# Fitting a minibinder to a FecR family protein

How does a helical binder cover a surface where charged and oily side chains lie side by side? Our target, a FecR family protein from Hyphomicrobiales, poses that problem across a patch of strands and loops. Every structure and binding outcome here is a computed estimate, not a measurement.

The target: MDTIGIGHVTRRRVVGLAGGLLAAGVAGSARANENDEPVGVVGDAEGAAFARRQSTRRLEVRSSILLGDLVWTAARSRAALDLDGGTRINLGPKARLRIDRFVAAAGGTLELGEGALVFDRPDDLPKLDLQVRTTFGLIGVRGTRFFAGPSRGSFGVFVARGSVRVYTGGAERVLEAGDGVDIPARFARPSPVKKWGAARVDEAFASVLG

The starting 70-residue minibinder: EVKLEDFNEELAEEYLEELKNSKNPEETMEKIFEEIREYDKEFFLSKKFKKLSDKLTKKMYAVAGKLAAQ

Backbone model:
């Protein structure tokens, strides 16, 4: 939809109308289609997992995951999300993940609000432009297997396969297989890249996968 | 009425300046994205917006990092 010459709309027009509502009147109809778009399914679940866009629903194996869902896991609970296009996200206990933007053939943005995840996209699939946004940093991925979440007292990011970019605190780190970083506080500069030892790697992945 | 050679660059500059001056850049960025999504969902999901959103997001982390270091 060409929203009334959006190529000519300036920030000032958008901001000025936001205070009193956009005058175009198309906002309500555009949002109706957003609510029902499936973007994946639950591939596995242990314990209790839930999703919400408007109301909360309990997730079971084969439950649909919808664009805009906030997904979370309870204590001692885990879930695997199979996103359309072949990406798998495992959530550990007490994790919260929102599916902000996702187009199966192009990629998108996931927001990890709490807890830990393991991200996996097989090497033999087309590269997608995916991001995992956290309060500890932005993780840019194209085709990887990696862990992100609490580890050894900080927020850790570790790459098992492929590579990721971690950006926060004005610094960027490129991690390849075997590499990890620590982010000690919200928005803090990441540590230098280091190889994580096997014990730490095993602990991190077990915290999500069981 | 504005004659724009590259509307996306002018819009990006306005948003980047708002983030640069924000005391709460995470909230500022989320409000920007919400405004765009409410205005035009197809644009919000487009490759054009993806490039803009990447720039804004990186700026947000940079500003937030500077504020956290103070």
């Amino acid at each position: 939809m060409d929203t009334i010459g959006i190529g000519h709309v300036t920030r000032r027009r958008v901001v000025g109308l936001a205070g009193g509502l956009l005058a175009a009147g198309v906002a309500g109809s555009a949002r109706a289609n957003e609510n029902d778009e499936p973007v994946g399914v639950v591939g596995d679940a242990e314990g209790a997992a839930f999703a919400r866009r408007q109301s909360t629903r309990r997730l079971e194996v084969r439950s649909s995951i919808l664009l805009g869902d906030l997904v979370w896991t309870a204590a001692r609970s885990r879930a695997a999300l199979d996103l359309d296009g072949g990406t798998r996200i495992n959530l550990g206990p007490k994790a919260r993940l929102r599916i902000d933007r996702f187009v199966a053939a192009a990629g998108g943005t996931l927001e990890l609000g709490e807890g830990a995840l393991v991200f996996d996209r097989p090497d033999d699939l087309p590269k997608l432009d995916l991001q995992v946004r956290t309060t500890f940093g932005l993780i840019g991925v194209r085709g990887t297997r990696f862990f992100a979440g609490p580890s050894r007292g900080s927020f850790g990011v570790f790459v098992a396969r492929g590579s990721v970019r971690v950006y926060t605190g004005g610094a960027e780190r490129v991690l390849e297989a075997g590499d990890g970083v620590d982010i000690p506080a919200r928005f803090a500069r990441p540590s230098p890249v280091k190889k994580w030892g096997a014990a730490r790697v095993d602990e991190a992945f077990a915290s999500v996968l069981g | 009425e504005v004659k724009l050679e590259d509307f996306n660059e002018e819009l990006a500059e306005e948003y980047l300046e708002e983030l640069k001056n924000s005391k709460n850049p995470e909230e500022t960025m989320e409000k920007i994205f919400e405004e765009i999504r409410e205005y035009d969902k197809e644009f919000f999901l487009s490759k054009k917006f993806k490039k803009l959103s990447d720039k804004l997001t990186k700026k947000m982390y940079a500003v937030a990092g500077k504020l956290a270091a103070q």

Initially, the binder's third helix rests on target Leu138, Tyr167 and Phe187, and the preceding loop meets target Arg101. Each design modifies the current lead and is compared with it.

## Met29Phe and Lys50Arg

Together, Met29Phe and Lys50Arg help predicted binding greatly. In helix 2, position 29 moves from target Arg133 to Phe187. In helix 3, Arg50 only grazes target Asp129, where lysine formed a salt bridge. The binder repositions, pairing its Glu34 and Arg37 with target Arg98 and Asp100, which may explain the gain. We cannot separate the changes, and both carry forward.

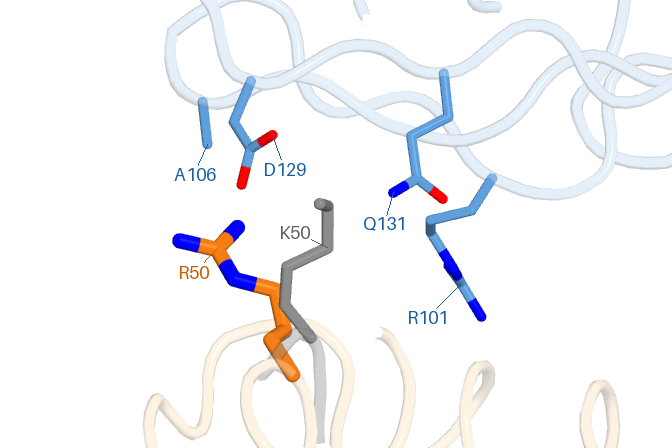
Lys50Arg near target Arg101 and Asp129, with the old side chain gray, the new one orange and target residues blue. Only one of the repeated predictions is pictured each time, with dashes for its possible hydrogen bonds; the discussion ignores those that don't recur across predictions.

## Lys47Pro and Lys58Ile

After Lys47Pro and Lys58Ile, both in helix 3, predicted affinity is about the same. Position 47 makes no lasting target contact either way, while isoleucine takes over lysine's place against target Tyr167. Neither change is kept.

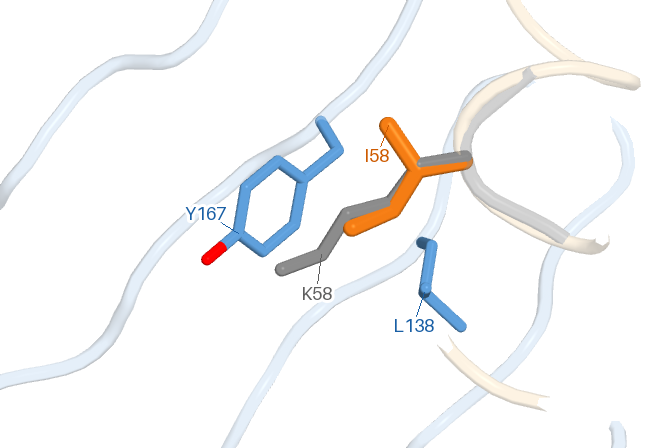
Lys58Ile beside target Leu138 and Tyr167, with the old binder overlaid on the new pose.

## Lys58Ile

Now take Lys58Ile alone. The computed verdict: neutral. Both side chains lie against target Tyr167, suggesting that lysine's hydrocarbon stem already supplies what isoleucine offers the ring. The current lead stands.

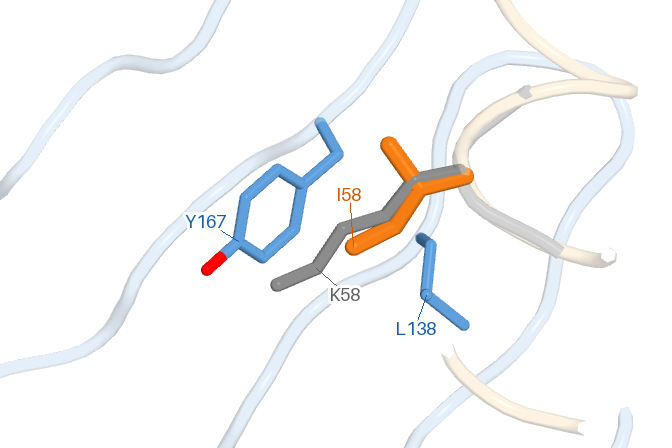
Lys58Ile with target Leu138 and Tyr167.

## Ser46Asp and Lys58Ile

Here is the binder carrying Ser46Asp and Lys58Ile, which roughly matches the current lead in modelled binding. Loop position 46 finds no stable partner before or after, and position 58 still meets target Tyr167. We keep neither.

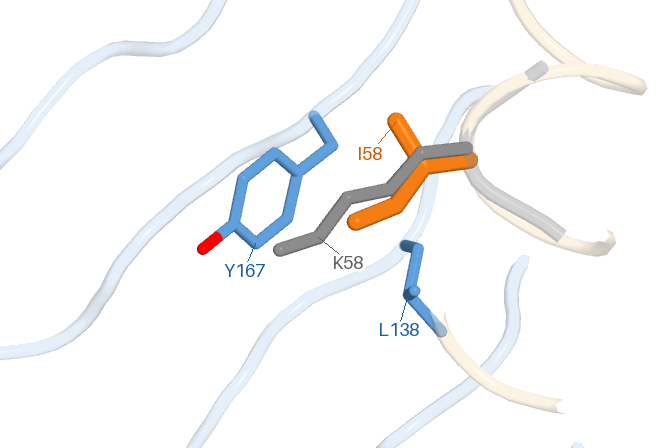
Lys58Ile near target Leu138 and Tyr167, with the old binder superimposed on the new pose.

## Phe33Glu and Arg50Tyr

The Phe33Glu and Arg50Tyr changes hurt predicted binding badly. In helix 2, position 33 trades packing against target Arg133 for a salt bridge with Arg186. Position 50 leaves target Asp129 for Arg101, and binder Glu34 loses target Arg98 as the pose moves. The new charge pairs apparently cannot repay these losses, and both changes are dropped.

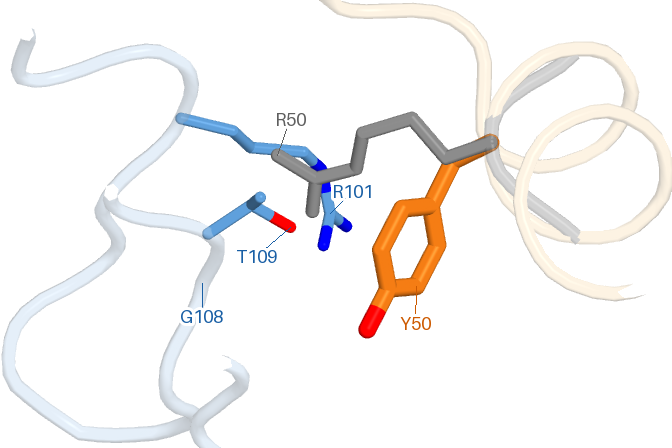
Arg50Tyr near target Arg101, Gly108 and Thr109, with the old binder overlaid on the new pose.

## Asp54Leu

After Asp54Leu, predicted affinity is higher. This helix 3 aspartate hydrogen-bonds to target Gln131 but sits near another acid, target Asp129. Leucine merely brushes target Gln131 and Leu138, while binder Arg50 now forms a salt bridge with Asp129. Relief from repulsion probably matters more than new packing. Leu54 joins the current lead.

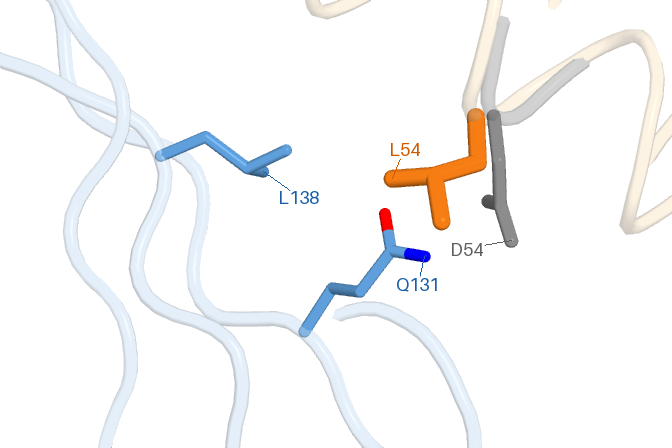
Asp54Leu beside target Gln131 and Leu138.

## Leu54Val and Ala62Leu

Consider Leu54Val with Ala62Leu, both in helix 3. The computed verdict: a large loss. The shorter valine no longer reaches target Leu138, while Leu62 presses against target Gly170, which alanine only skimmed. Crowding at that loop is plausible, but either change could be responsible. Neither stays.

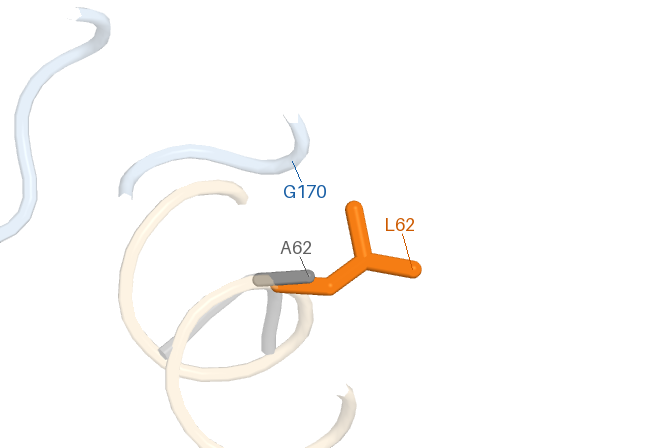
Ala62Leu beside target Gly170, with the old binder superimposed on the new pose.

## Phe29Met and Lys58Ile

The binder carrying Phe29Met and Lys58Ile outperforms the current lead in predicted binding. The two positions keep their respective target partners, Phe187 and Tyr167, but the pose adjusts, bringing binder Asp40 against target Arg101 and binder Phe44 against target Val103. Restoring the flexible methionine may permit this, although Ile58 could also contribute now that Leu54 is present. Both carry forward.

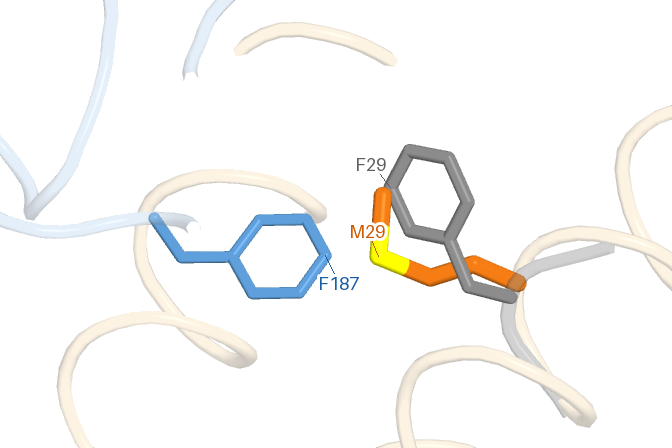
Phe29Met beside target Phe187, with the old binder overlaid on the new pose.

## Gly65Leu

The Gly65Leu change sharply hurts predicted binding. Glycine, late in helix 3, lies just within reach of target Gly169 and Phe187. Leucine contacts both more fully, and the binder moves. Presumably the helix approaches too closely here to accommodate a bulky side chain, so glycine stays.

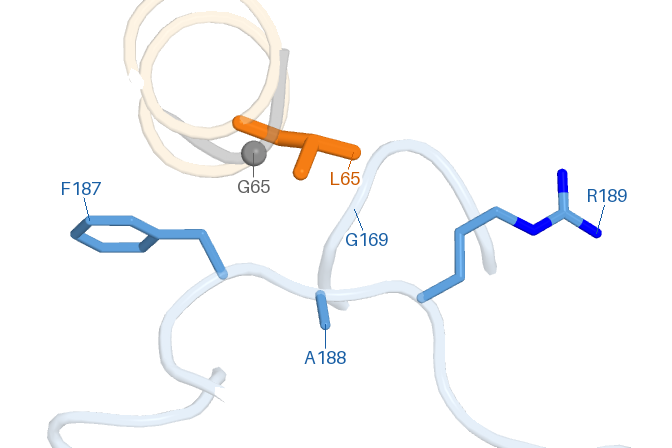
Gly65Leu among target Gly169, Phe187, Ala188 and Arg189.

## Phe44Asp and Gly65Ser

After Phe44Asp and Gly65Ser, expected affinity is much lower. The loop phenylalanine covers target Arg101, Val103, Gly107 and Gly108, whereas aspartate offers only a salt bridge to Arg101. Ser65 fits against target Gly169 and Phe187 and hydrogen-bonds to the latter's backbone. Lost ring packing, crowding at 65, or both may outweigh these polar gains. We discard the pair.

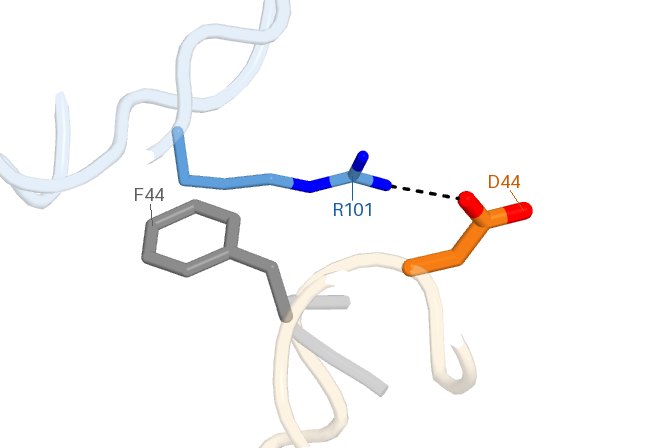
Phe44Asp beside target Arg101, with the old binder superimposed on the new pose.

## Glu10Ser and Tyr39Trp

Next come Glu10Ser and Tyr39Trp. The computed verdict: neutral. Position 10, in helix 1, stays unengaged. In helix 2, Trp39 reaches target Val14, where tyrosine had no lasting contact, and salt bridges appear elsewhere, while binder Asp40 stops packing against target Arg101. Added contacts need not improve a prediction, and the current lead stands.

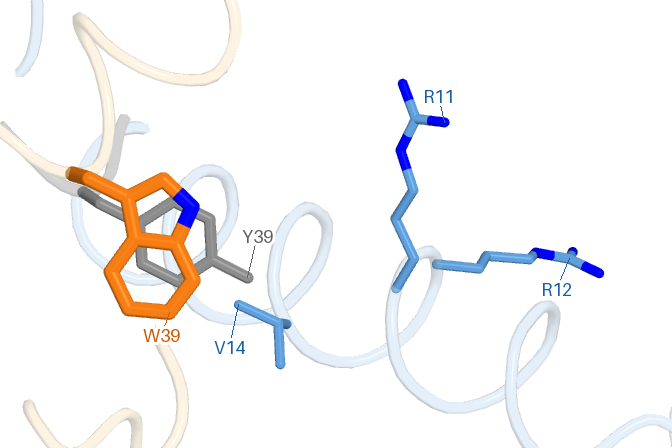
Tyr39Trp near target Arg11, Arg12 and Val14.

## Leu11Lys

The binder carrying Leu11Lys roughly matches the current lead in modelled binding. Neither side chain at this helix 1 position holds onto the target, which probably explains the indifference. Leucine stays.

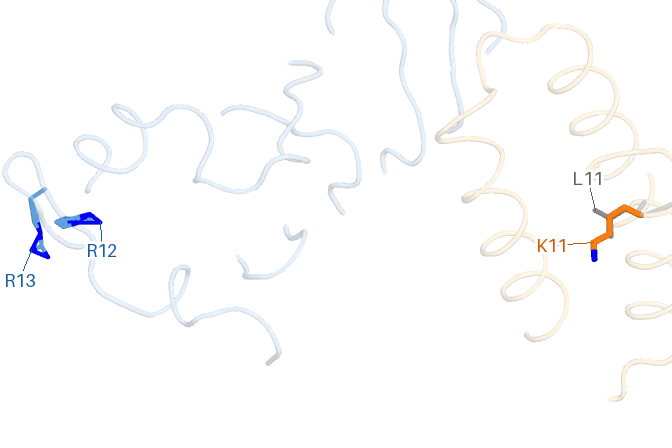
Leu11Lys with target Arg12 and Arg13.

## Lys41Gln

The Lys41Gln change hurts predicted binding severely. Lysine, late in helix 2, only grazes target Arg101, and glutamine has no consistent partner. The pose moves, but the contacts do not explain so large a loss. We retain lysine.

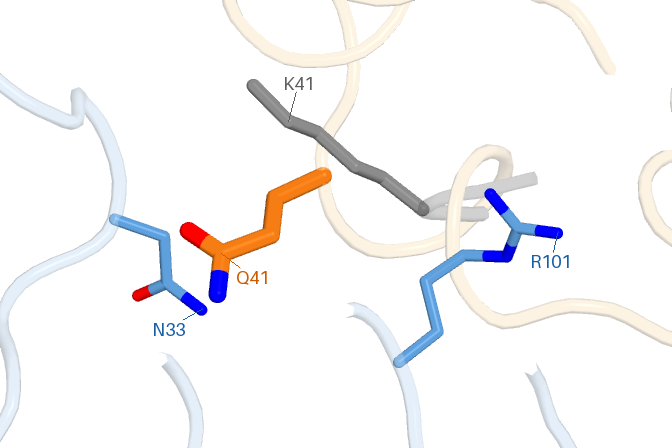
Lys41Gln with target Asn33 and Arg101.

## Glu14Lys

After Glu14Lys, predicted affinity is essentially unchanged. This helix 1 position has no persistent target contact with either charge, so the reversal presumably goes unfelt. It is not kept.

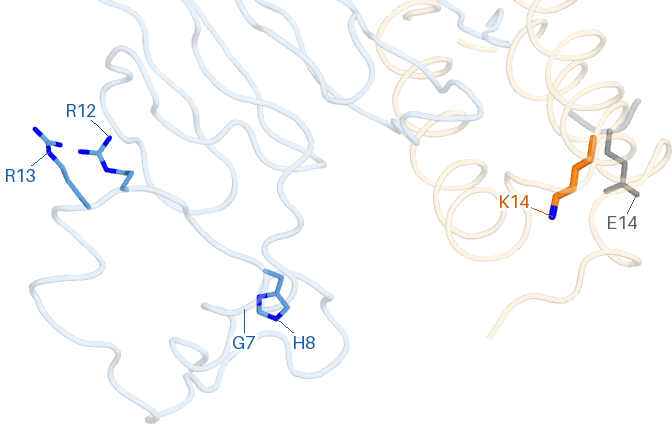
Glu14Lys with target Gly7, His8, Arg12 and Arg13.

## Phe44His and Gly65Glu

Take Phe44His with Gly65Glu. The computed verdict: a large loss. Histidine keeps target Arg101 but gives up Val103, Gly107 and Gly108. Glu65 lies against target Gly169 and Phe187 through Arg189. A smaller, more polar ring and added bulk at a close approach could each be costly. Neither carries forward.

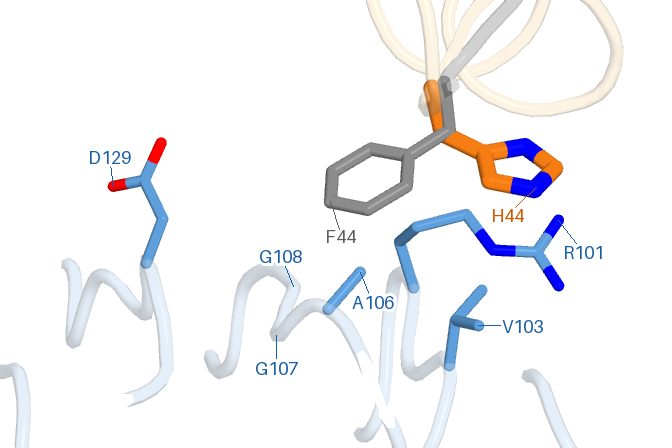
Phe44His near target Arg101, Val103, Gly107 and Gly108.

## Phe33Glu and Tyr39Met

The binder carrying Phe33Glu and Tyr39Met falls far below the current lead in predicted binding. Despite its complementary charge, Glu33 scarcely reaches target Arg133, against which phenylalanine rested. Position 39 is unengaged either way, so the lost ring is the likelier cause, though it is not isolated. Both changes are dropped.

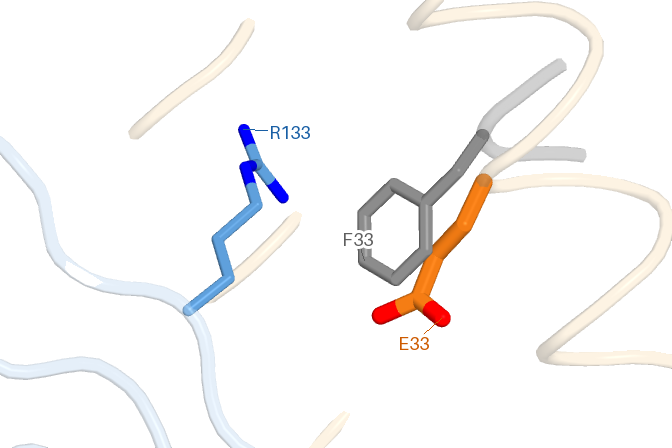
Phe33Glu beside target Arg133.

## What this target wants

The best design overall comes from the Phe29Met and Lys58Ile step. It differs from the start by Lys50Arg, Asp54Leu and Lys58Ile, and is predicted to bind far better, with a confidently modelled interface.

Its sequence: EVKLEDFNEELAEEYLEELKNSKNPEETMEKIFEEIREYDKEFFLSKKFRKLSLKLTIKMYAVAGKLAAQ

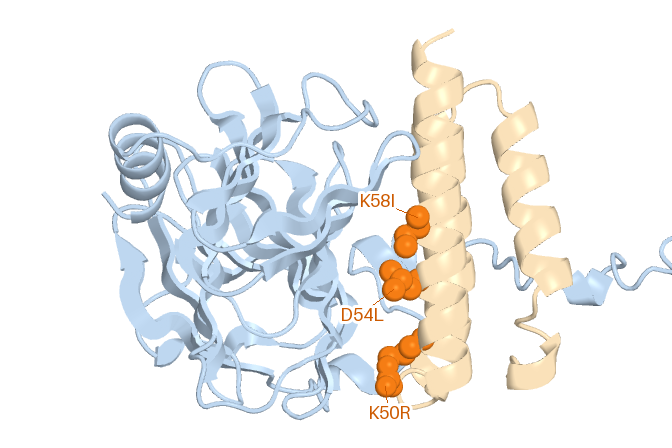
The final complex, with the target pale blue, the binder pale orange and the side chains changed by Lys50Arg, Asp54Leu and Lys58Ile as orange spheres.

The predictions favor aromatic and nonpolar packing. Binder Tyr61 lies across target Gly137, Leu138, Thr168 and Phe187 and hydrogen-bonds to the backbone of target Thr134. Binder Met29 and Ala64 also meet Phe187, and binder Thr57 meets Leu138. Binder position 58 offers hydrocarbon to target Tyr167. Phenylalanine appears preferable at binder positions 33 and 44, facing target Arg133 and the Arg101–Val103 patch, although that evidence comes from paired changes.

Around this packing, binder Glu26, Glu34, Asp40 and Arg50 pair with target Arg186, Arg98, Arg101 and Asp129, respectively. The predictions favor leucine over an acid at binder position 54, and keeping binder Lys41 and Gly65. They argue against bulk at 65, possibly also at 62, and against trading an aromatic ring for an acid simply because a target arginine is nearby.